Mutating a nanobody against a DRTGG domain-containing protein

The target was a DRTGG domain-containing protein from Acidobacteriota: MLLRSIVALLDCEVICGHEVLDIEVPFCFAADLMSDVLAFSAPDSLLITGLTSVQSVHTAHVADCRGILFVSGKQPSPEALKLARDNSIPLLATAHSMADSCGILLHHGLSPASKA

The starting nanobody, numbered sequentially along its chain, was: QVQLVESGGGLVQAGGSLRLSCAASGSIFSNLVVGWYRQAPGKQRDFLAVIDTDDDADYADSVKGRFTISRDNAKNTAYLQMNSLKVEDTAVYYCAADDPNLGGDAYWGQGTQVTVSS

The predicted pose of the binder on its target:
């Protein structure tokens, strides 16, 4: 699924990463505990999270995520945003809850990451 | 603990300018990464601008070229200069800050209202 299609499905704000909206995103992984992301996500996943601190961006970088979707109208902290821009990690925000976001994306054929 | 207070909001005509201030207390301001956000009625909070501890700034595409973030560490204050204001810029404007070395949640101000009339 193209990142641009995810933006359209969830009515996202693109906080940064406009230049990479045409990348393929094969998986999503939803978690607020970053140790679960490191243990159980697959590379190239979209990280779906309510964690707005810089730790979410550090974890996405280490886990080779394709980007981060912040749910429930949450916005990344100033440092998280600056780190993501410096490392060219796309950040999205949606008003949808984590459950609604996962449900919409899976319904439209995005696969959950389960290969850890 | 850090306290942030926004000021400089108000009523302005479309095409006008405002400068918002974010005064910080309770921490070493030069250690903070500072951002500006806004929330219009019935909408989610949107990112506008961020400035790091080295004065490197980034902007949302919707405001690039019209808004400028800056900081004055001697005054413990960050600024948002807003030019060419549009009715769509009407919102409560918030500053936020976090310390790269502490890794916790961001600190948020209580917001200042900006109203742009046609």
């Amino acid at each position: 699924m193209l990142l641009r299609s995810i933006v359209a499905l969830l009515d996202c704000e693109v906080i940064c990463g406009h230049e990479v909206l045409d990348i393929e995103v094969p998986f999503c992984f939803a978690a607020d505990l970053m140790s679960d992301v490191l243990a159980f996500s697959a590379p190239d996943s979209l990280l779906i999270t309510g964690l707005t601190s810089v730790q979410s961006v550090h974890t996405a970088h280490v886990a080779d995520c394709r980007g981060i979707l912040f749910v429930s109208g949450k916005q990344p902290s100033p440092e998280a945003l600056k780190l993501a821009r410096d490392n060219s990690i796309p950040l999205l925000a949606t008003a949808h809850s984590m459950a609604d976001s996962c449900g919409i994306l899976l319904h439209h054929g995005l696969s959950p990451a389960s290969k850890a | 603990q850090v306290q942030l207070v926004e000021s400089g909001g108000g009523l302005v005509q479309a095409g006008g300018s405002l400068r918002l201030s974010c005064a910080a207390s309770g921490s070493i301001f030069s250690n903070l990464v500072v951002g500006w956000y806004r929330q219009a009625p019935g909408k989610q909070r949107d990112f506008l601008a961020v400035i790091d501890t080295d004065d490197d700034a980034d902007y949302a595409d919707s405001v690039k070229g019209r808004f400028t973030i800056s900081r004055d560490n001697a005054k413990n204050t960050a600024y948002l200069q807003m030019n060419s204001l549009k009715v769509e810029d009407t919102a409560v404007y918030y500053c936020a800050a976090d310390d790269p070395n502490l890794g916790g949640d961001a600190y948020w101000g209580q917001g200042t209202q900006v109203t742009v009339s046609s």

Every structure and every effect on binding described here was computed, not measured.

Variant 1. The starting design served as the reference, meaning the best design so far. Together, V50->P, D52->Q and D58->S in CDR2 and D99->F in CDR3 were predicted to destabilize the complex severely. In the reference, V50 lay against target P78, L81 and K82, D52 formed a salt bridge with K82, and D58 paired with both K82 and R85. The variant had no reliable binding pose. Removing two acids from this basic helix face may have contributed, as may a proline that constrained the backbone.

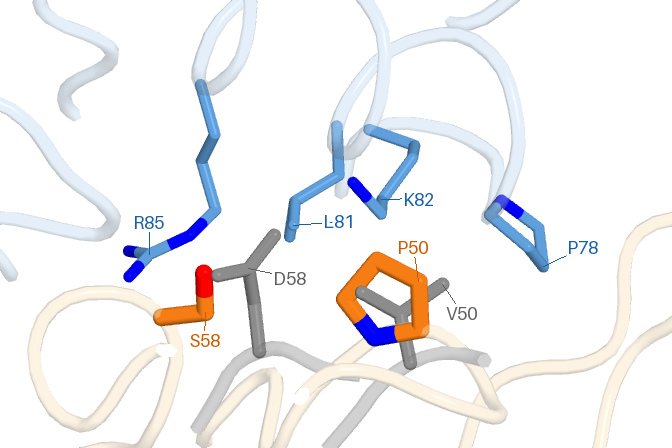
D58->S and V50->P overlaid on the reference pose near target P78, L81, K82 and R85, with old side chains gray, new ones orange and target residues blue. The close-ups each come from a single predicted structure, whose polar contacts are dashed; the description keeps to bonds found in a majority of the models.

Variant 2. D56->E in CDR2, with A96->M and P100->K in CDR3, was predicted to destabilize the complex. E56 kept the salt bridge to target K82, while M96 and K100 still touched target P78 and E79. The losses lay in the framework, where Y37 and R45 gave up hydrogen bonds to target P76 and Q75. The longer side chains may have eased the framework away from that loop.

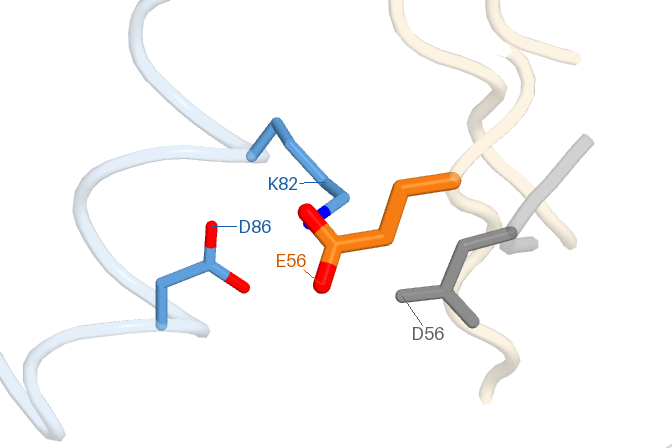
D56->E beside target K82 and D86.

Variant 3. On its own, D98->I in CDR3 caused a large predicted destabilization. D98 had hydrogen-bonded to target S77 and the backbone of E79, and with isoleucine, which can make neither bond, the model could not place the binder confidently. Backbone amides at the start of a helix lack partners and suit an aspartate, which probably outweighed the nearby negative charge of E79.

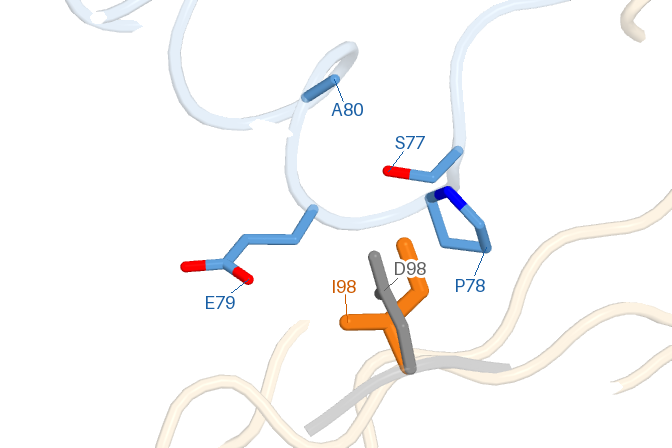
D98->I overlaid on the reference pose near target S77, P78, E79 and A80.

Variant 4. G35->N in CDR1, with D52->R and D58->T, was predicted to destabilize the complex. The binder adopted a different pose, with N35 against target L38, R52 against target F40 and T58 without a lasting partner. Replacing two acids and adding a positive charge plausibly made CDR2 a poor match for target K82 and R85.

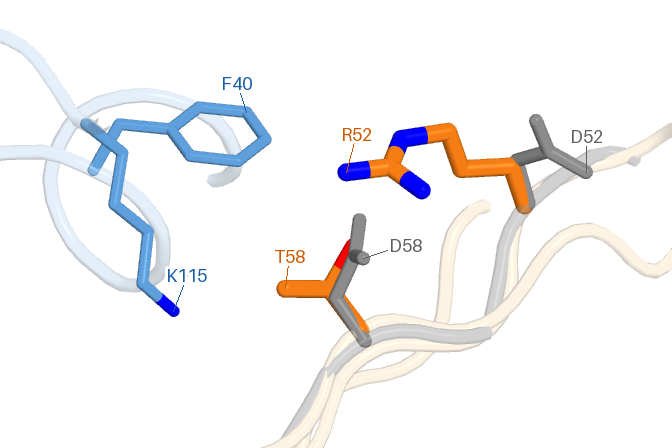
D58->T and D52->R near target F40 and K115, with the reference binder overlaid on the new pose.

Variant 5. Combining I28->T and V34->I in CDR1 with D98->A and P100->V was predicted to destabilize the complex greatly. No dependable pose emerged. I28 and V34 had made little or no contact, whereas P100 had rested on target E79. Losing the D98 hydrogen bonds was the likeliest cause, given variant 3, though it was not isolated here.

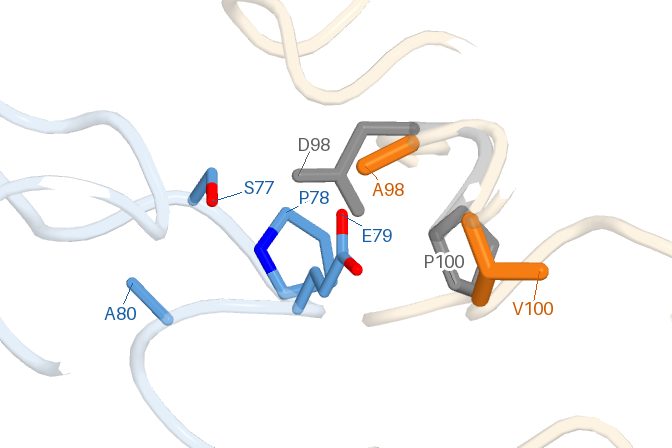
D98->A and P100->V near target S77, P78, E79 and A80.

Variant 6. Y59->S in CDR2 left the predicted stability essentially unchanged, and the reference was kept. Y59 had only grazed target R85, and serine made no lasting contact, so the aromatic ring seemed to add little to this interface.

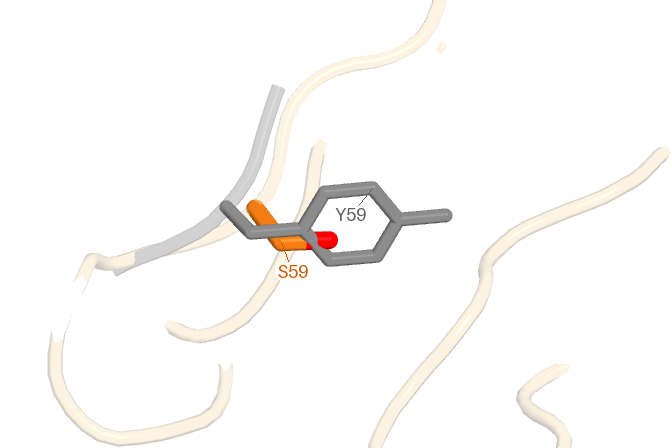
Y59->S, with no target residue close enough to be drawn.

Variant 7. A large destabilization was predicted for V33->K in CDR1, D58->W, and P100->G and A106->N in CDR3. All four original residues had touched the target: V33 at P78 and E79, D58 at K82 and R85, P100 at E79 and A106 at S77. With so much altered and no trustworthy pose to inspect, the loss could not be assigned to any one mutation.

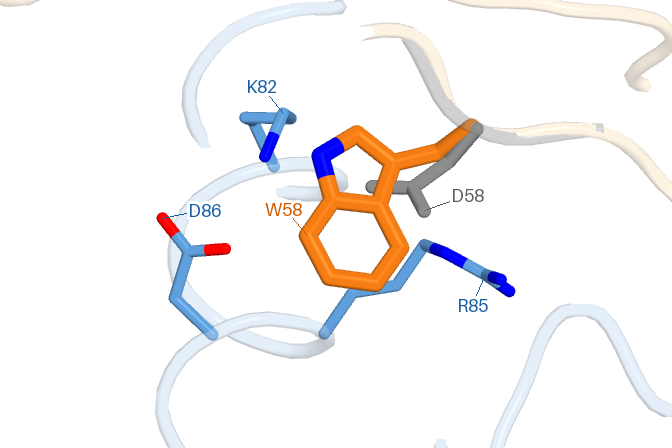
D58->W overlaid on the reference pose near target K82, R85 and D86.

Variant 8. G35->D, D58->N, A96->S and D98->T were together predicted to destabilize the complex severely. The model found no convincing pose. G35 and A96, both small and close to target P78, had become polar, and D58 had lost its charge. Threonine can hydrogen-bond, but being shorter and neutral it may have been a poor substitute for D98.

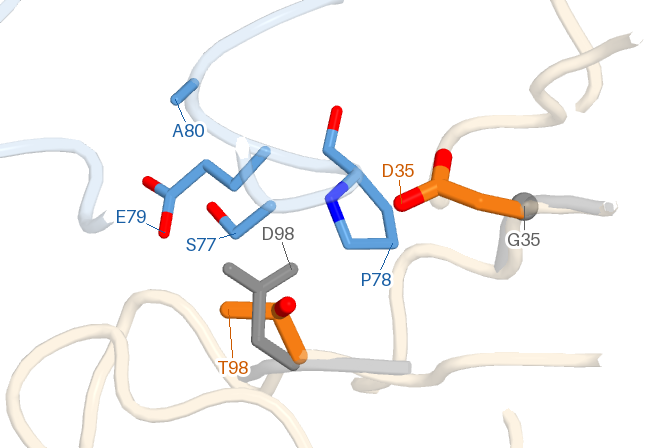
D98->T and G35->D overlaid on the reference pose near target S77, P78, E79 and A80.

Variant 9. The single mutation D52->E was predicted to destabilize the complex strongly. Glutamate still touched target K82 but lost the salt bridge and sat near the acidic target D86. These changes hardly explained so large an effect, though they suggested that the longer side chain fitted poorly. Conserving a charge did not conserve its geometry.

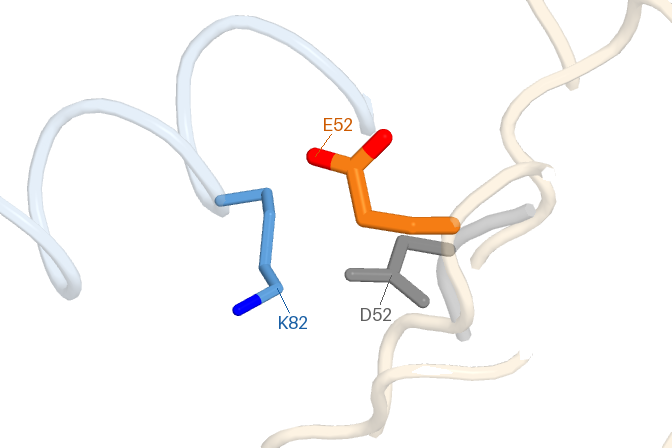
D52->E beside target K82.

Variant 10. A96->W alone brought a large predicted destabilization. The methyl group of A96 had sat against target P78, and with tryptophan the binder had no well-defined pose. There was probably too little room for an indole ring so close to the proline.

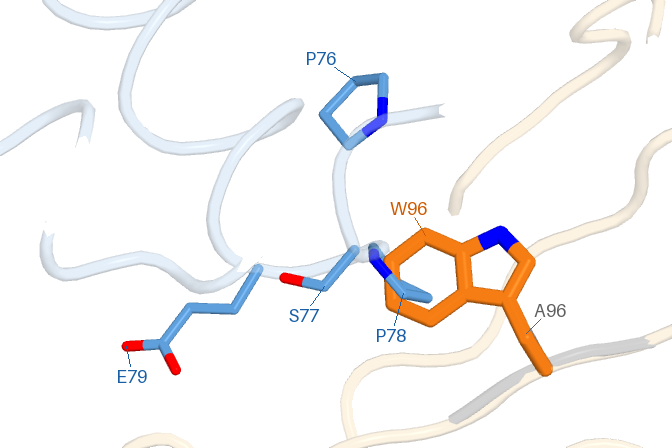
A96->W overlaid on the reference pose near target P76, S77, P78 and E79.

Variant 11. V33->L alone was predicted to stabilize the complex, and this variant became the reference. Leucine kept valine's contacts with target P78 and E79 and also reached K82, while binder D98 gained packing against P78. The slightly longer hydrophobic side chain apparently covered more of the helix, since even lysine offers a nonpolar stem to lie against.

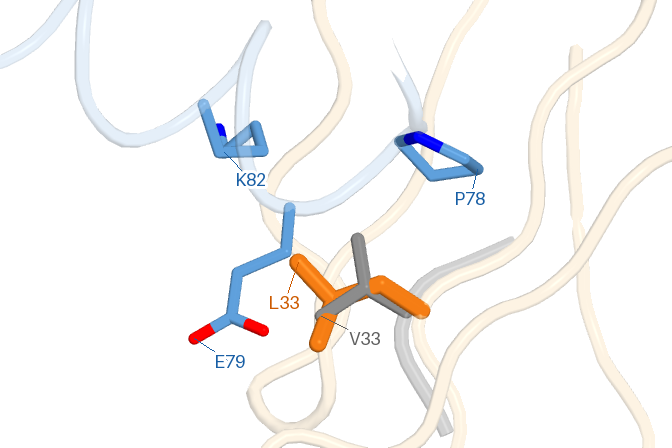
V33->L beside target P78, E79 and K82.

Variant 12. N101->D in CDR3 was predicted to destabilize the complex. Neither residue touched the target consistently, but neighboring P100 lost its contact with target E79. The effect was presumably indirect, perhaps a shift of the loop in this sequence context.

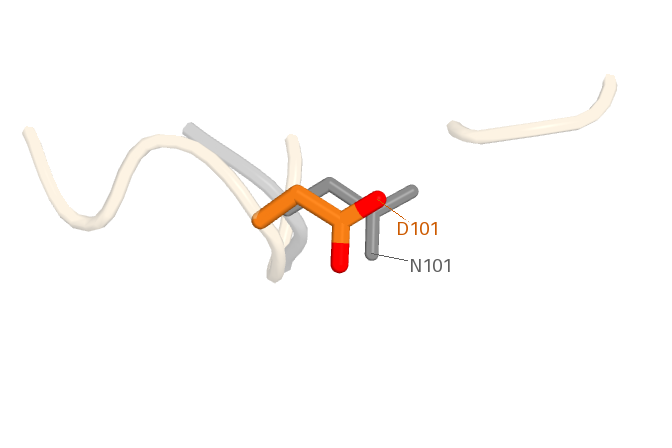
N101->D, with no target residue near enough to appear.

Variant 13. D58->W, D99->E and P100->R were jointly predicted to stabilize the complex, and all three entered the reference. W58 exchanged the salt bridges to target K82 and R85 for packing against I15, C16, L81 and R85, a largely nonpolar patch suited to a broad ring. Binder D56 picked up a salt bridge to R85. E99 and R100 only brushed target E79, but the backbone of binder N101 now hydrogen-bonded to it. W58 looked the likeliest contributor, although it was not tested alone and had not rescued variant 7.

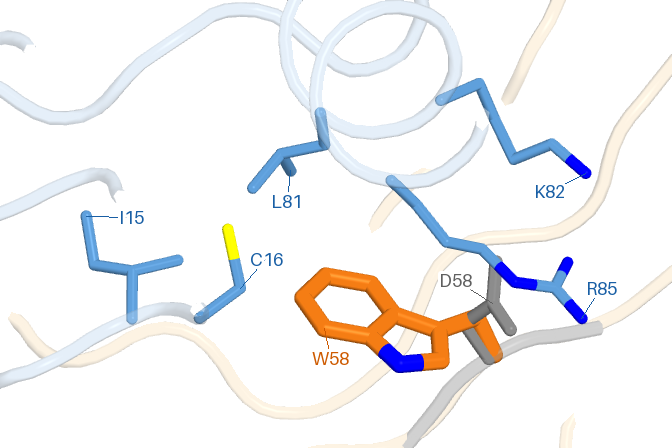
D58->W among target I15, C16, L81, K82 and R85.

Variant 14. Three CDR3 mutations, R100->N, G103->A and D105->I, were predicted to destabilize the complex. All three positions made marginal contact at most, before and after. Elsewhere, binder L102 gained target V54, but Y37 lost target L81 and A106 lost target S77. The loop may have settled differently, though these mixed changes gave no clear explanation.

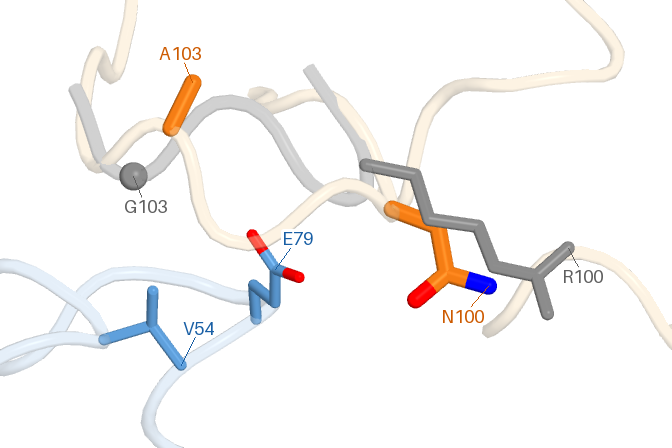
G103->A and R100->N near target V54 and E79.

Variant 15. Destabilization was predicted for L33->V, W58->D and R100->A. V33 no longer reached target K82, and D58 regained a salt bridge to R85 but gave up I15, C16 and L81. A100, like arginine, scarcely met the target. Binder Y37 also lost packing against target Q75 and L81. The restored ion pair apparently did not make up for the lost nonpolar contact.

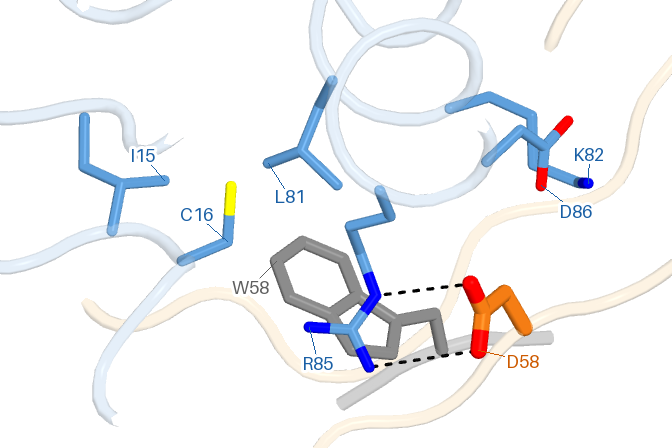
W58->D near target I15, C16, L81, K82, R85 and D86.

Variant 16. L33->V, V34->I, A57->T in CDR2 and W58->D were predicted to destabilize the complex. Positions 34 and 57 stayed peripheral, and the two reversions shed the same packing as in variant 15. D58 now paired with both target K82 and R85, but binder D52 lost its bridge to K82 and D56 its bridge to R85, suggesting that the three acids competed for the same partners.

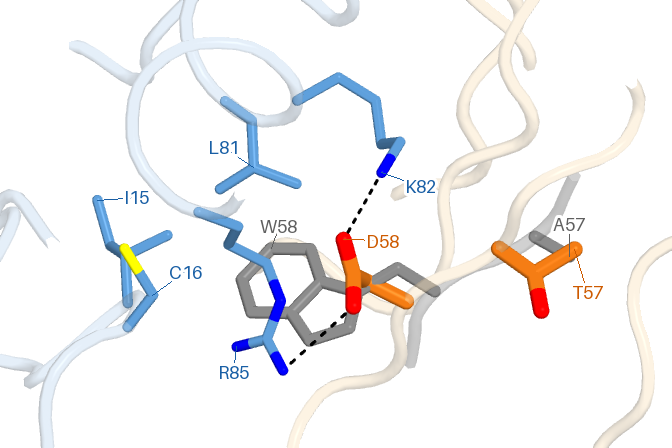
W58->D and A57->T near target I15, C16, L81, K82 and R85.

Variant 17. V34->F, W58->I and N101->K were predicted to destabilize the complex greatly. I58 touched target L81, K82 and R85 but not I15 or C16. F34 only skimmed target P78, and K101 kept the backbone hydrogen bond to E79. The pose shifted, and binder Y37, Q44 and D46 lost contacts. Isoleucine may have been too small to span the patch, or phenylalanine may have disturbed the nanobody's own packing.

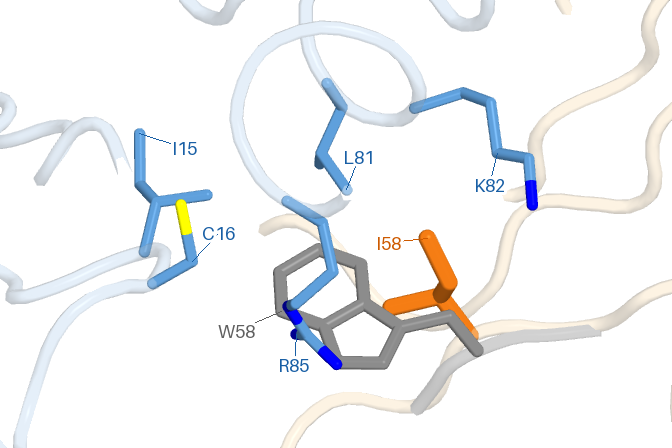
W58->I near target I15, C16, L81, K82 and R85.

Variant 18. V34->I, D52->G, N101->D and G104->S in CDR3 were together predicted to stabilize the complex, giving a new reference. G52 surrendered the salt bridge to target K82, which binder D56 still engaged. D101 kept the backbone hydrogen bond to target E79 despite their like charges, while I34 and S104 barely met target P78 and S53. The contacts did not explain the gain. Since N101->D had been unfavorable in variant 12, either its effect depended on context or the other mutations outweighed it.

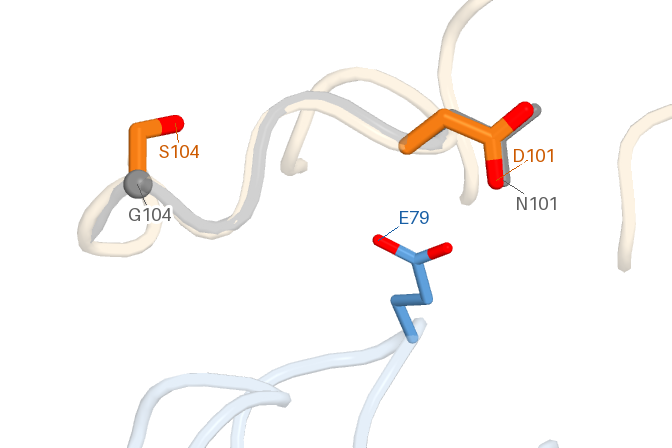
N101->D and G104->S near target E79.

Variant 18 was the best design overall, with a confidently modelled interface and a predicted complex far more stable than the starting one. It carried V33->L, V34->I, D52->G, D58->W, D99->E, P100->R, N101->D and G104->S: QVQLVESGGGLVQAGGSLRLSCAASGSIFSNLLIGWYRQAPGKQRDFLAVIGTDDDAWYADSVKGRFTISRDNAKNTAYLQMNSLKVEDTAVYYCAADERDLGSDAYWGQGTQVTVSS

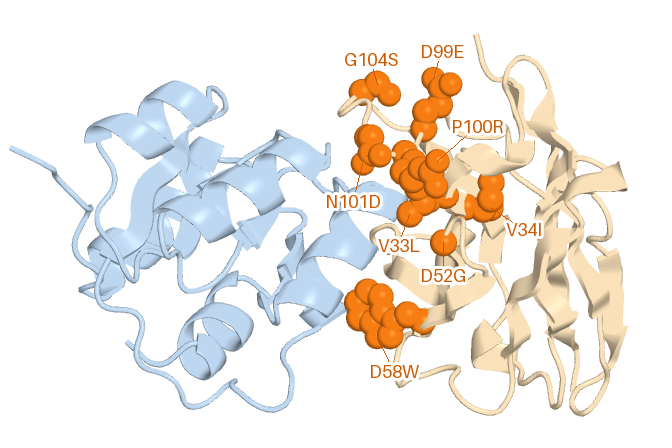
The whole final complex, with the target pale blue, the binder pale orange and side chains that differ from the start as orange spheres.

The predictions favored a binder that covered the target helix from P78 to R85 with nonpolar side chains and held its start with hydrogen bonds. On the binder, that meant leucine at 33, with V50 alongside, and tryptophan at 58 reaching across to target I15 and C16. Aspartate at 98 bonded to target S77 and the E79 backbone, and every variant that replaced it lost a reliable pose. An acid at 56 paired with target K82. Framework residues Y37, Q44, R45, D46, F47 and W108 supplied much of the remaining contact, around target E13, I15, Q75, P76, L81 and A93 to A95, although none was mutated.

The predictions argued against replacing D98, putting a bulky residue at 96, or reverting 33 and 58 together to valine and aspartate. At 52 they accepted aspartate or, in combination, glycine, while every variant with a longer side chain there fared worse. Overall, they favored well-fitted packing and hydrogen bonds over a greater number of salt bridges.